Mutating an antibody Fv against an SCP2 domain protein

The starting design was an antibody Fv that sat across a helix, a short loop and the neighbouring strands of an SCP2 sterol-binding domain-containing protein from Hydrogenobacter thermophilus. All structures and binding outcomes described here were computed rather than measured.

Target sequence: MKASTDDFLRELKLIAHHMEEAYRSKLESITSPLLLVIRLPDGTDARFVISKRGIKLYQEEQDIPQKIFITYRDFMRVLEKPSRALRYIFEGKIKVVGDYRILMKIFENTL

Starting design, numbered sequentially along each chain: VH: EVQLVESGGGLVQPGGSLRLSCAASGFTFGDYNMDWVRQAPGKGLEWVADVYGEGPKEIYNQRFKGRFTLSVDRSKNTLYLQMNSLRAEDTAVYYCARPLGEDTEKVYWGQGTLVTVSS VL: DIQMTQSPSSLSASVGDRVTITCKASQDVGDILAWYQQKPGKAPKLLIYSADDLETGVPSRFSGSGSGTDFTLTISSLQPEDFATYYCQQRLVVPYTFGQGTKVEIK

Here is the predicted structure of the unmutated complex.
């Protein structure tokens, strides 16, 4: 299980890199950072800051008012079928705090 | 059969504390969000807080900042709401609820437990 | 916080009447809106989710419509068991706010 944590983080970092490339121009239009918190299968959290500088692993305590909370499993299922996002938001599987419109701008073409 | 049973309500003096329980049967918390919602006598519904059993952190209505704390005992399949520094305006029926899940189309509510905060 | 405002606050109606209740959100909530029914002394019961989808077991006389900021719950032919208070709730962003409620009473 401990090796699984590093494997999950490695996969998420790869996804983040691909998303940076795919959405570069939309990321550049972001005016405020968004914190994406992904709960891994072992109960630890992977935290990514989404901003005009990209999608980077969050290393420091930082007060980012716009937040999205999701599990690793649910995140991967949304990547597979983006229409799941709206239902998961309704169900509380995706928790949105603050200004959700940043997320919608980034991913509007994939929905 | 899915059931949610709240308990732990009662009469408490202002400034006191109370821990409410929501015992779940017929499902495990892992795939479901669980909400606490309250209703003061003769008033409307107010969302208090929630937790996703396997998922992200507990989220609170900021109106209750620092006074209410959620916790989950997965071995007992029970959700707790610890309420501290209680005030008269916290007098309400407290419900726990399971919102819609991916593999179910039904929302479940408990029958509620009454908290009365009075001198 | 997103404020949810219901109209009317109360209404009187007869069995068989068509009843319409509205809910306005202070911000665009897409279609992430639910309608609940509550009878005295009972827990709320979900009627409609995602603005227009009926919960399992809810009679077809209930319907929901709208998106964005303006939503409507309609009961096409009011039945004796429909006298209750109705609430809307947005679930797009925390906190998940409810409307103030609409009480439907017998005329």

Target Phe90 lay among heavy Leu100 and light Ile32, Ala34, Tyr49 and Arg91. Heavy Asp50 and Asn33 held target Lys95, while heavy Glu102 paired with target Arg77 and Lys93. CDR-H2 covered the target strand from Phe69 to Thr71, and light Val94 made a backbone hydrogen bond with target Val96. Each design was compared with the reference, the best design up to that point.

Light Val29Ile left predicted affinity about the same. This CDR-L1 valine had no steady contact with the target, and the extra methyl group only brought it within grazing distance of target Tyr100. The mutation was not kept.

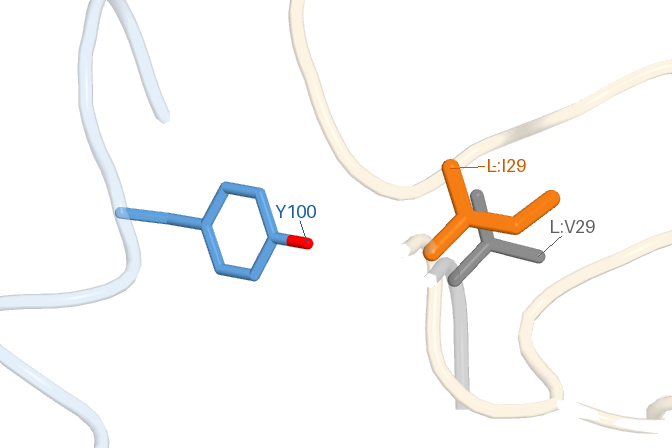
Light Val29Ile beside target Tyr100, with the old side chain in gray, the new one in orange and the target in blue. In every panel, a dashed line is a polar contact in that particular model; the text goes by what most predictions agree on, which may be fewer bonds.

Heavy Tyr52Val/Gly55Asn, in CDR-H2, scored below the reference. Heavy Tyr52 had rested against target Thr71 and Lys93 and hydrogen-bonded to Asp74, while the glycine backbone bonded to target Arg39. The variant could not be placed reliably. Valine lacks tyrosine's reach and hydroxyl, and asparagine restricts the backbone more than glycine, so either mutation could have been responsible.

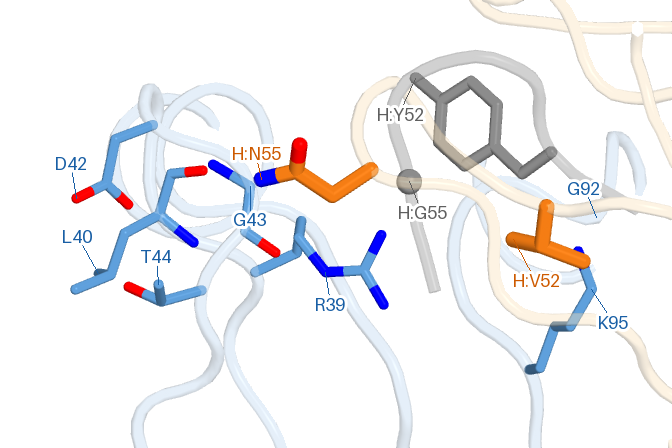
Heavy Tyr52Val/Gly55Asn laid onto the earlier pose, with target residues including Arg39, Gly92 and Lys95.

With light Ile32Val, computed binding held steady and the reference stayed. The CDR-L1 isoleucine had touched target Leu86 and Phe90, whereas valine kept only Phe90, suggesting that the Leu86 contact was dispensable.

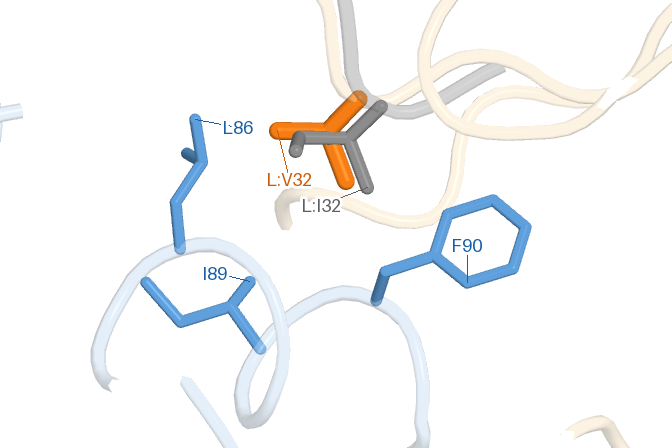
Light Ile32Val with target Leu86, Ile89 and Phe90.

Heavy Glu54Gly/light Ile32Ala was predicted to diminish binding greatly, and gave no trustworthy pose. The glutamate had only brushed target Thr71, but glycine may have loosened CDR-H2. Alanine may also have been too short to cover target Phe90 as isoleucine and valine did. The two effects could not be separated.

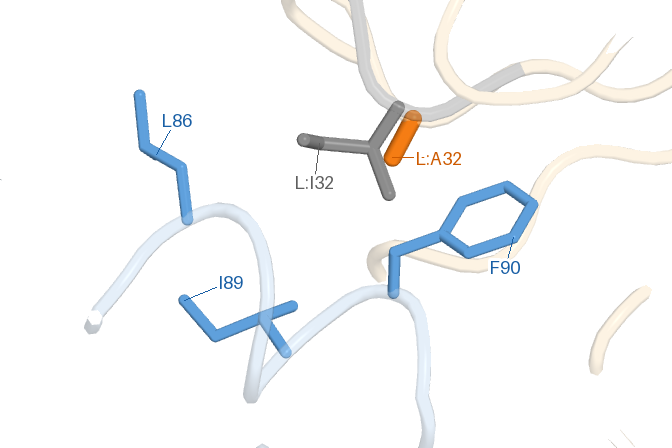
Light Ile32Ala laid onto the earlier pose, with target Leu86, Ile89 and Phe90.

Light Leu92Gln sharply decreased predicted affinity. The CDR-L3 leucine had leaned on target Tyr100, and the variant's placement was uncertain. A polar amide was probably a poor substitute for hydrocarbon against that aromatic ring.

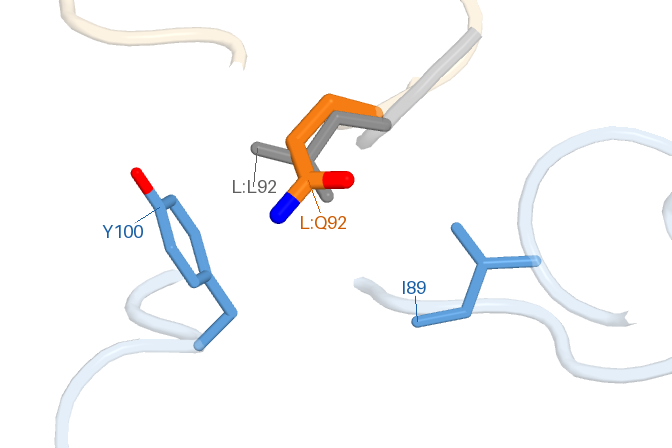
Light Leu92Gln laid onto the earlier pose, with target Ile89 and Tyr100.

Heavy Glu102Ile underperformed badly in silico. From CDR-H3, the glutamate had formed salt bridges with target Arg77 and Lys93, and had both touched and hydrogen-bonded to target Tyr88. No dependable structure emerged, but isoleucine can make none of those polar interactions, which likely left a basic patch without its countercharge.

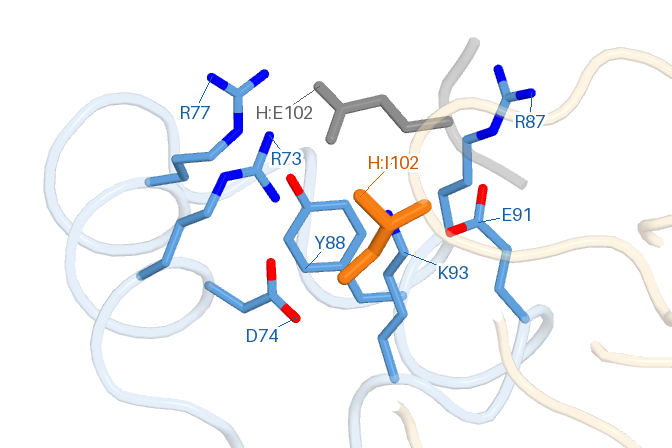
Heavy Glu102Ile laid onto the earlier pose, with target residues including Arg77, Tyr88 and Lys93.

Heavy Lys57Ile greatly increased predicted affinity and became the reference. The CDR-H2 lysine had held a positive charge near target Arg47. Isoleucine instead nestled against target Arg39, Phe69, Ile70, Thr71 and Lys95, so the gain plausibly combined relief of repulsion with new packing on the strands. Elsewhere, the backbone of heavy Pro56 gained a hydrogen bond to target Arg39, and light Val94 met target Val97.

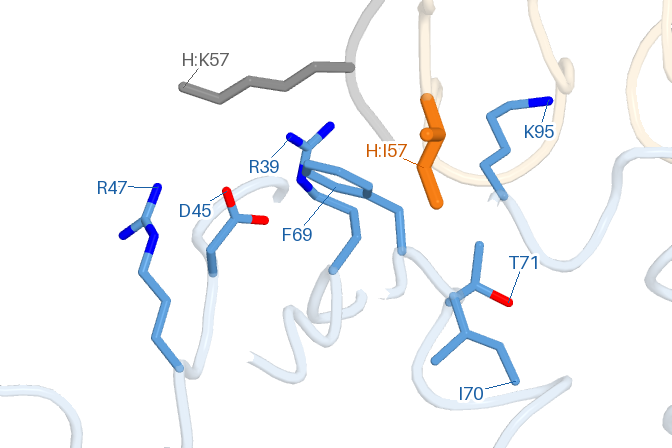
Heavy Lys57Ile with target residues including Arg39, Arg47, Phe69, Ile70, Thr71 and Lys95.

Heavy Pro56Asn/light Gly30Leu scored above that reference, and both mutations were carried forward. In CDR-L1, leucine reached target Met104 where glycine had made no lasting contact. In CDR-H2, asparagine only skimmed target Arg39, the backbone hydrogen bond passed from heavy Pro56 to Gly55, and heavy Ile57 lost target Phe69. The new hydrophobic contact with methionine was an appealing explanation, but neither mutation was tested alone.

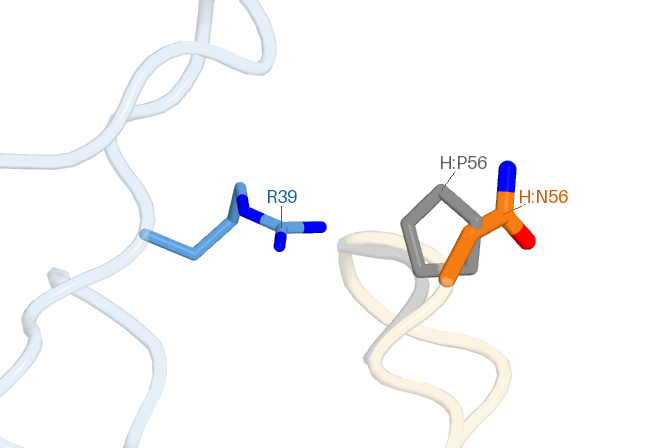
Heavy Pro56Asn with target Arg39.

For light Arg91Tyr/Leu92Ile, computed binding went down steeply. Tyrosine still lay against target Phe90 but lacked the arginine's hydrogen bond to its backbone. Isoleucine kept target Tyr100 but dropped Ile89, which the leucine also touched in this reference. Light Ile32 and Ala34 came away from target Phe90, and heavy Glu102 lost its bridge to target Lys93. Together, the CDR-L3 mutations seemed to disturb the pocket around the phenylalanine.

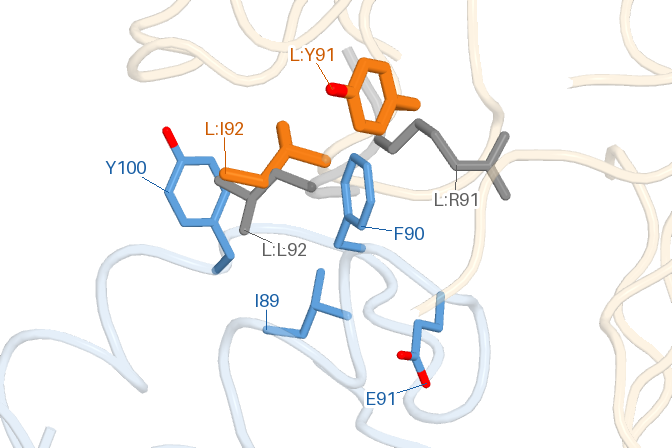
Light Arg91Tyr/Leu92Ile with target Ile89, Phe90, Glu91 and Tyr100.

Heavy Pro99Met was predicted to boost binding and joined the reference. Proline had only grazed target Glu91, and methionine just grazed Phe90 and Glu91, so direct contacts explained little. Heavy Glu105 gained a salt bridge to target Arg87 and light Ile32 reached target Ile89, while heavy Glu102 lost its bridge to target Lys93. Removing the proline ring may have let CDR-H3 settle differently.

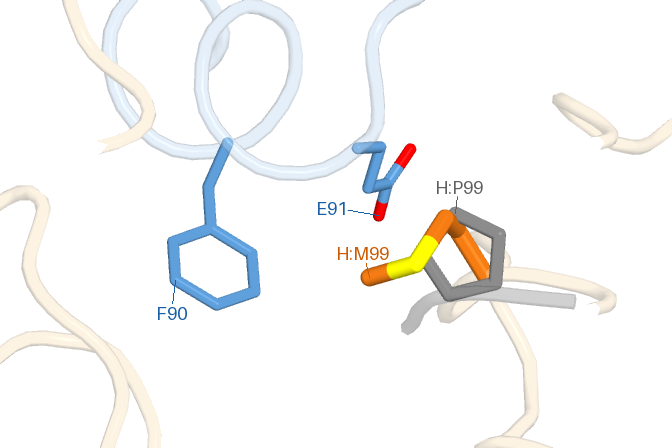
Heavy Pro99Met with target Phe90 and Glu91.

Light Val29Ile, tried on this new background, scored level with the reference and was not adopted. Both side chains stayed at the fringe of target Tyr100.

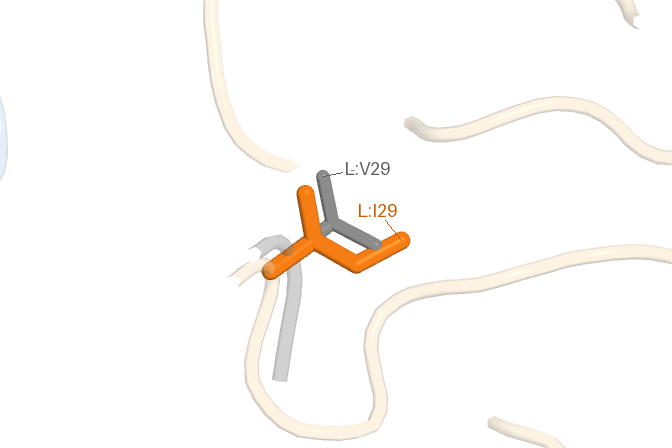
Light Val29Ile, with no target residue near enough to draw.

Light Val29Ile/Asp53Ser made no appreciable difference to computed binding, and the reference stood. Light position 29 still only brushed target Tyr100, and neither aspartate nor serine in CDR-L2 engaged the target consistently.

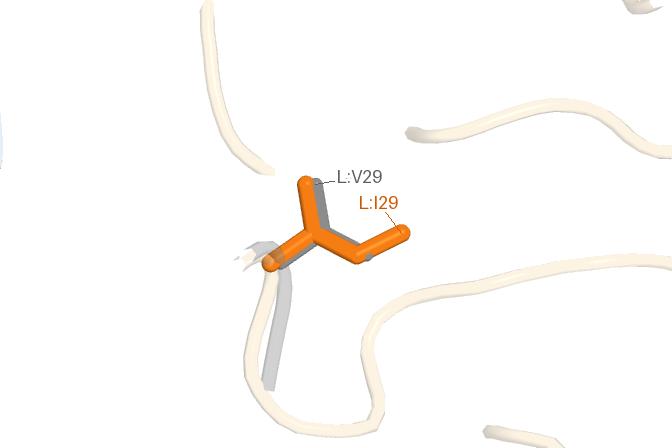
Light Val29Ile from the double mutant, with no target residue close enough to show.

Under heavy Asp103Glu, predicted affinity was essentially unchanged, so aspartate stayed. The mutation lengthened a CDR-H3 acid by one methylene, but neither version found a steady partner on the target.

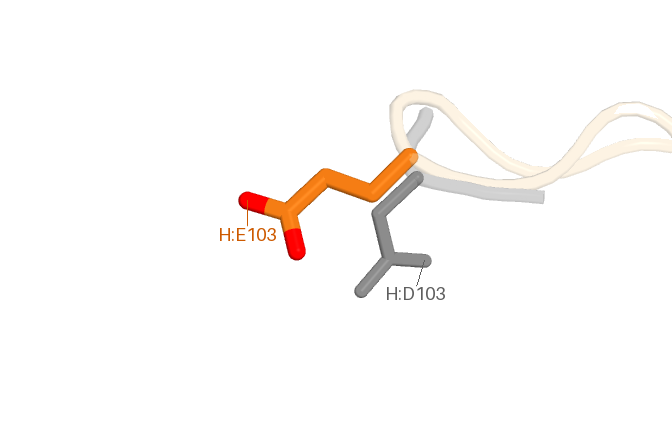
Heavy Asp103Glu, with no target residue within drawing range.

Light Arg91Tyr on its own scored far below the reference. Again tyrosine kept contact with target Phe90 but lost the hydrogen bond to its backbone. Heavy Tyr52, Ile57 and Gly101 also lost contacts with target Asp74, Lys95 and Arg87, respectively. Gains elsewhere, including a restored bridge from heavy Glu102 to target Lys93, did not compensate. This mutation was thus sufficient for a large loss, probably because the arginine's hydrogen bond helped position the target.

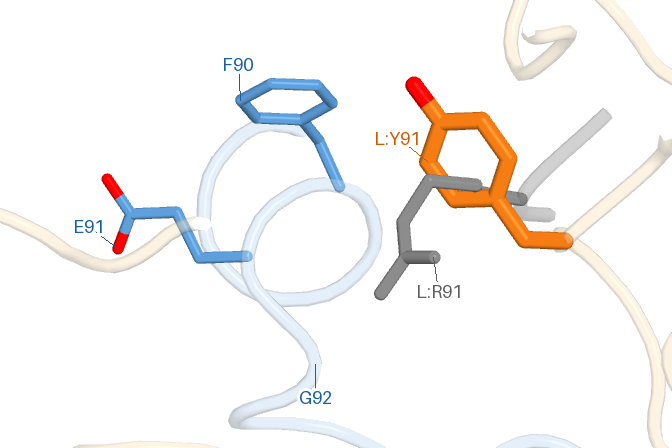
Light Arg91Tyr with target Phe90, Glu91 and Gly92.

Heavy Glu58Lys/light Asp53Ser matched the reference in silico and was set aside. One mutation reversed a CDR-H2 charge and the other removed a CDR-L2 charge, but neither position held a stable target contact before or after.

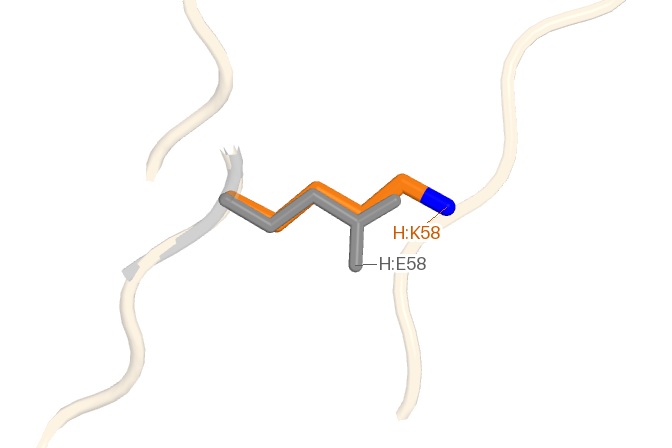
Heavy Glu58Lys, with no target residue close enough to draw.

Light Ile32Val, repeated on the current reference, left computed binding about where it was and was not retained. Valine gave up target Ile89 but kept Phe90, while light Asp28 picked up target Met104. As before, covering the phenylalanine appeared to be enough.

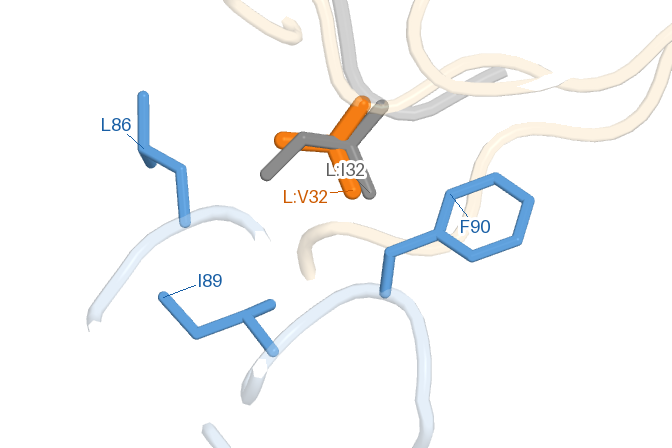
Light Ile32Val on the later background, with target Leu86, Ile89 and Phe90.

Heavy Glu105Lys scored about the same as the reference, which stayed in place. The CDR-H3 glutamate's salt bridge with target Arg87 gave way to a glancing contact from lysine. That bridge apparently contributed little, perhaps because it was exposed to solvent.

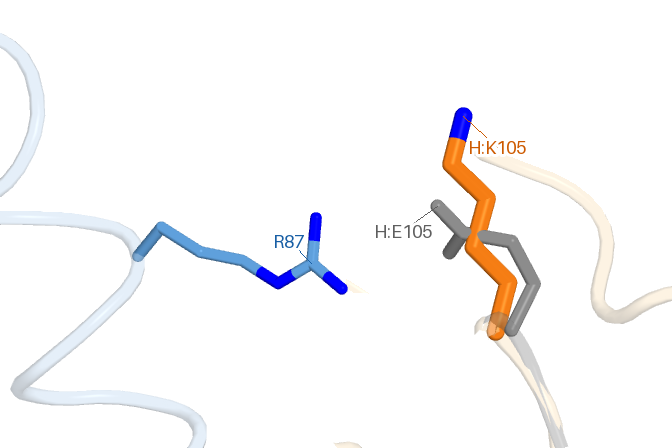
Heavy Glu105Lys with target Arg87.

The best design overall carried heavy Pro56Asn/Lys57Ile/Pro99Met and light Gly30Leu. It scored far above the starting design, and its interface was predicted with confidence.

Final design: VH: EVQLVESGGGLVQPGGSLRLSCAASGFTFGDYNMDWVRQAPGKGLEWVADVYGEGNIEIYNQRFKGRFTLSVDRSKNTLYLQMNSLRAEDTAVYYCARMLGEDTEKVYWGQGTLVTVSS VL: DIQMTQSPSSLSASVGDRVTITCKASQDVLDILAWYQQKPGKAPKLLIYSADDLETGVPSRFSGSGSGTDFTLTISSLQPEDFATYYCQQRLVVPYTFGQGTKVEIK

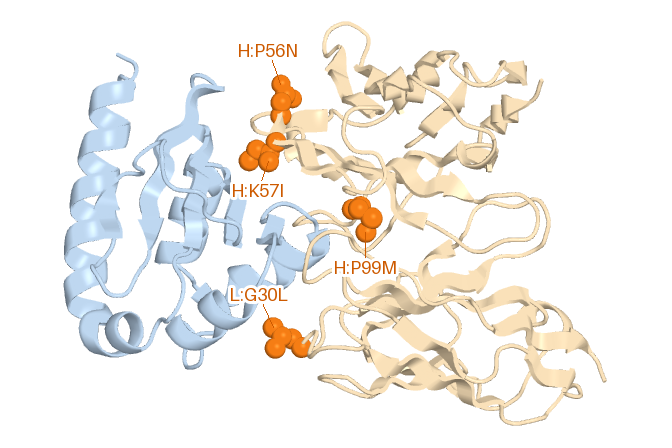
The whole final complex, with the target in pale blue, the binder in pale orange and the side chains that differ from the start as orange spheres.

The predictions favored a binder that enclosed target Phe90 and laid hydrophobic side chains over the surfaces around it. On the light chain, that meant arginine at 91 to bond to the target backbone, leucine at 92 against target Ile89 and Tyr100, and isoleucine or valine at 32. On the heavy chain, the clearest gain came from isoleucine at 57 against the target strands, and methionine was preferred to proline at 99. Light Leu30, reaching target Met104, was favored together with heavy Asn56.

Among polar contacts, the predictions favored keeping heavy Glu102 opposite target Arg77. Heavy Tyr52 also looked worth preserving, though it was changed only in a pair, and the bridge from heavy Asp50 to target Lys95 persisted untested. The things to avoid were a positive charge near target Arg47, a hydrophobic replacement for heavy Glu102, a polar one for light Leu92, and tyrosine at light 91. Cutting back heavy 54 and light 32 together was also costly, whereas the mutations tried at light 29 and 53 and heavy 58, 103 and 105 made little predicted difference.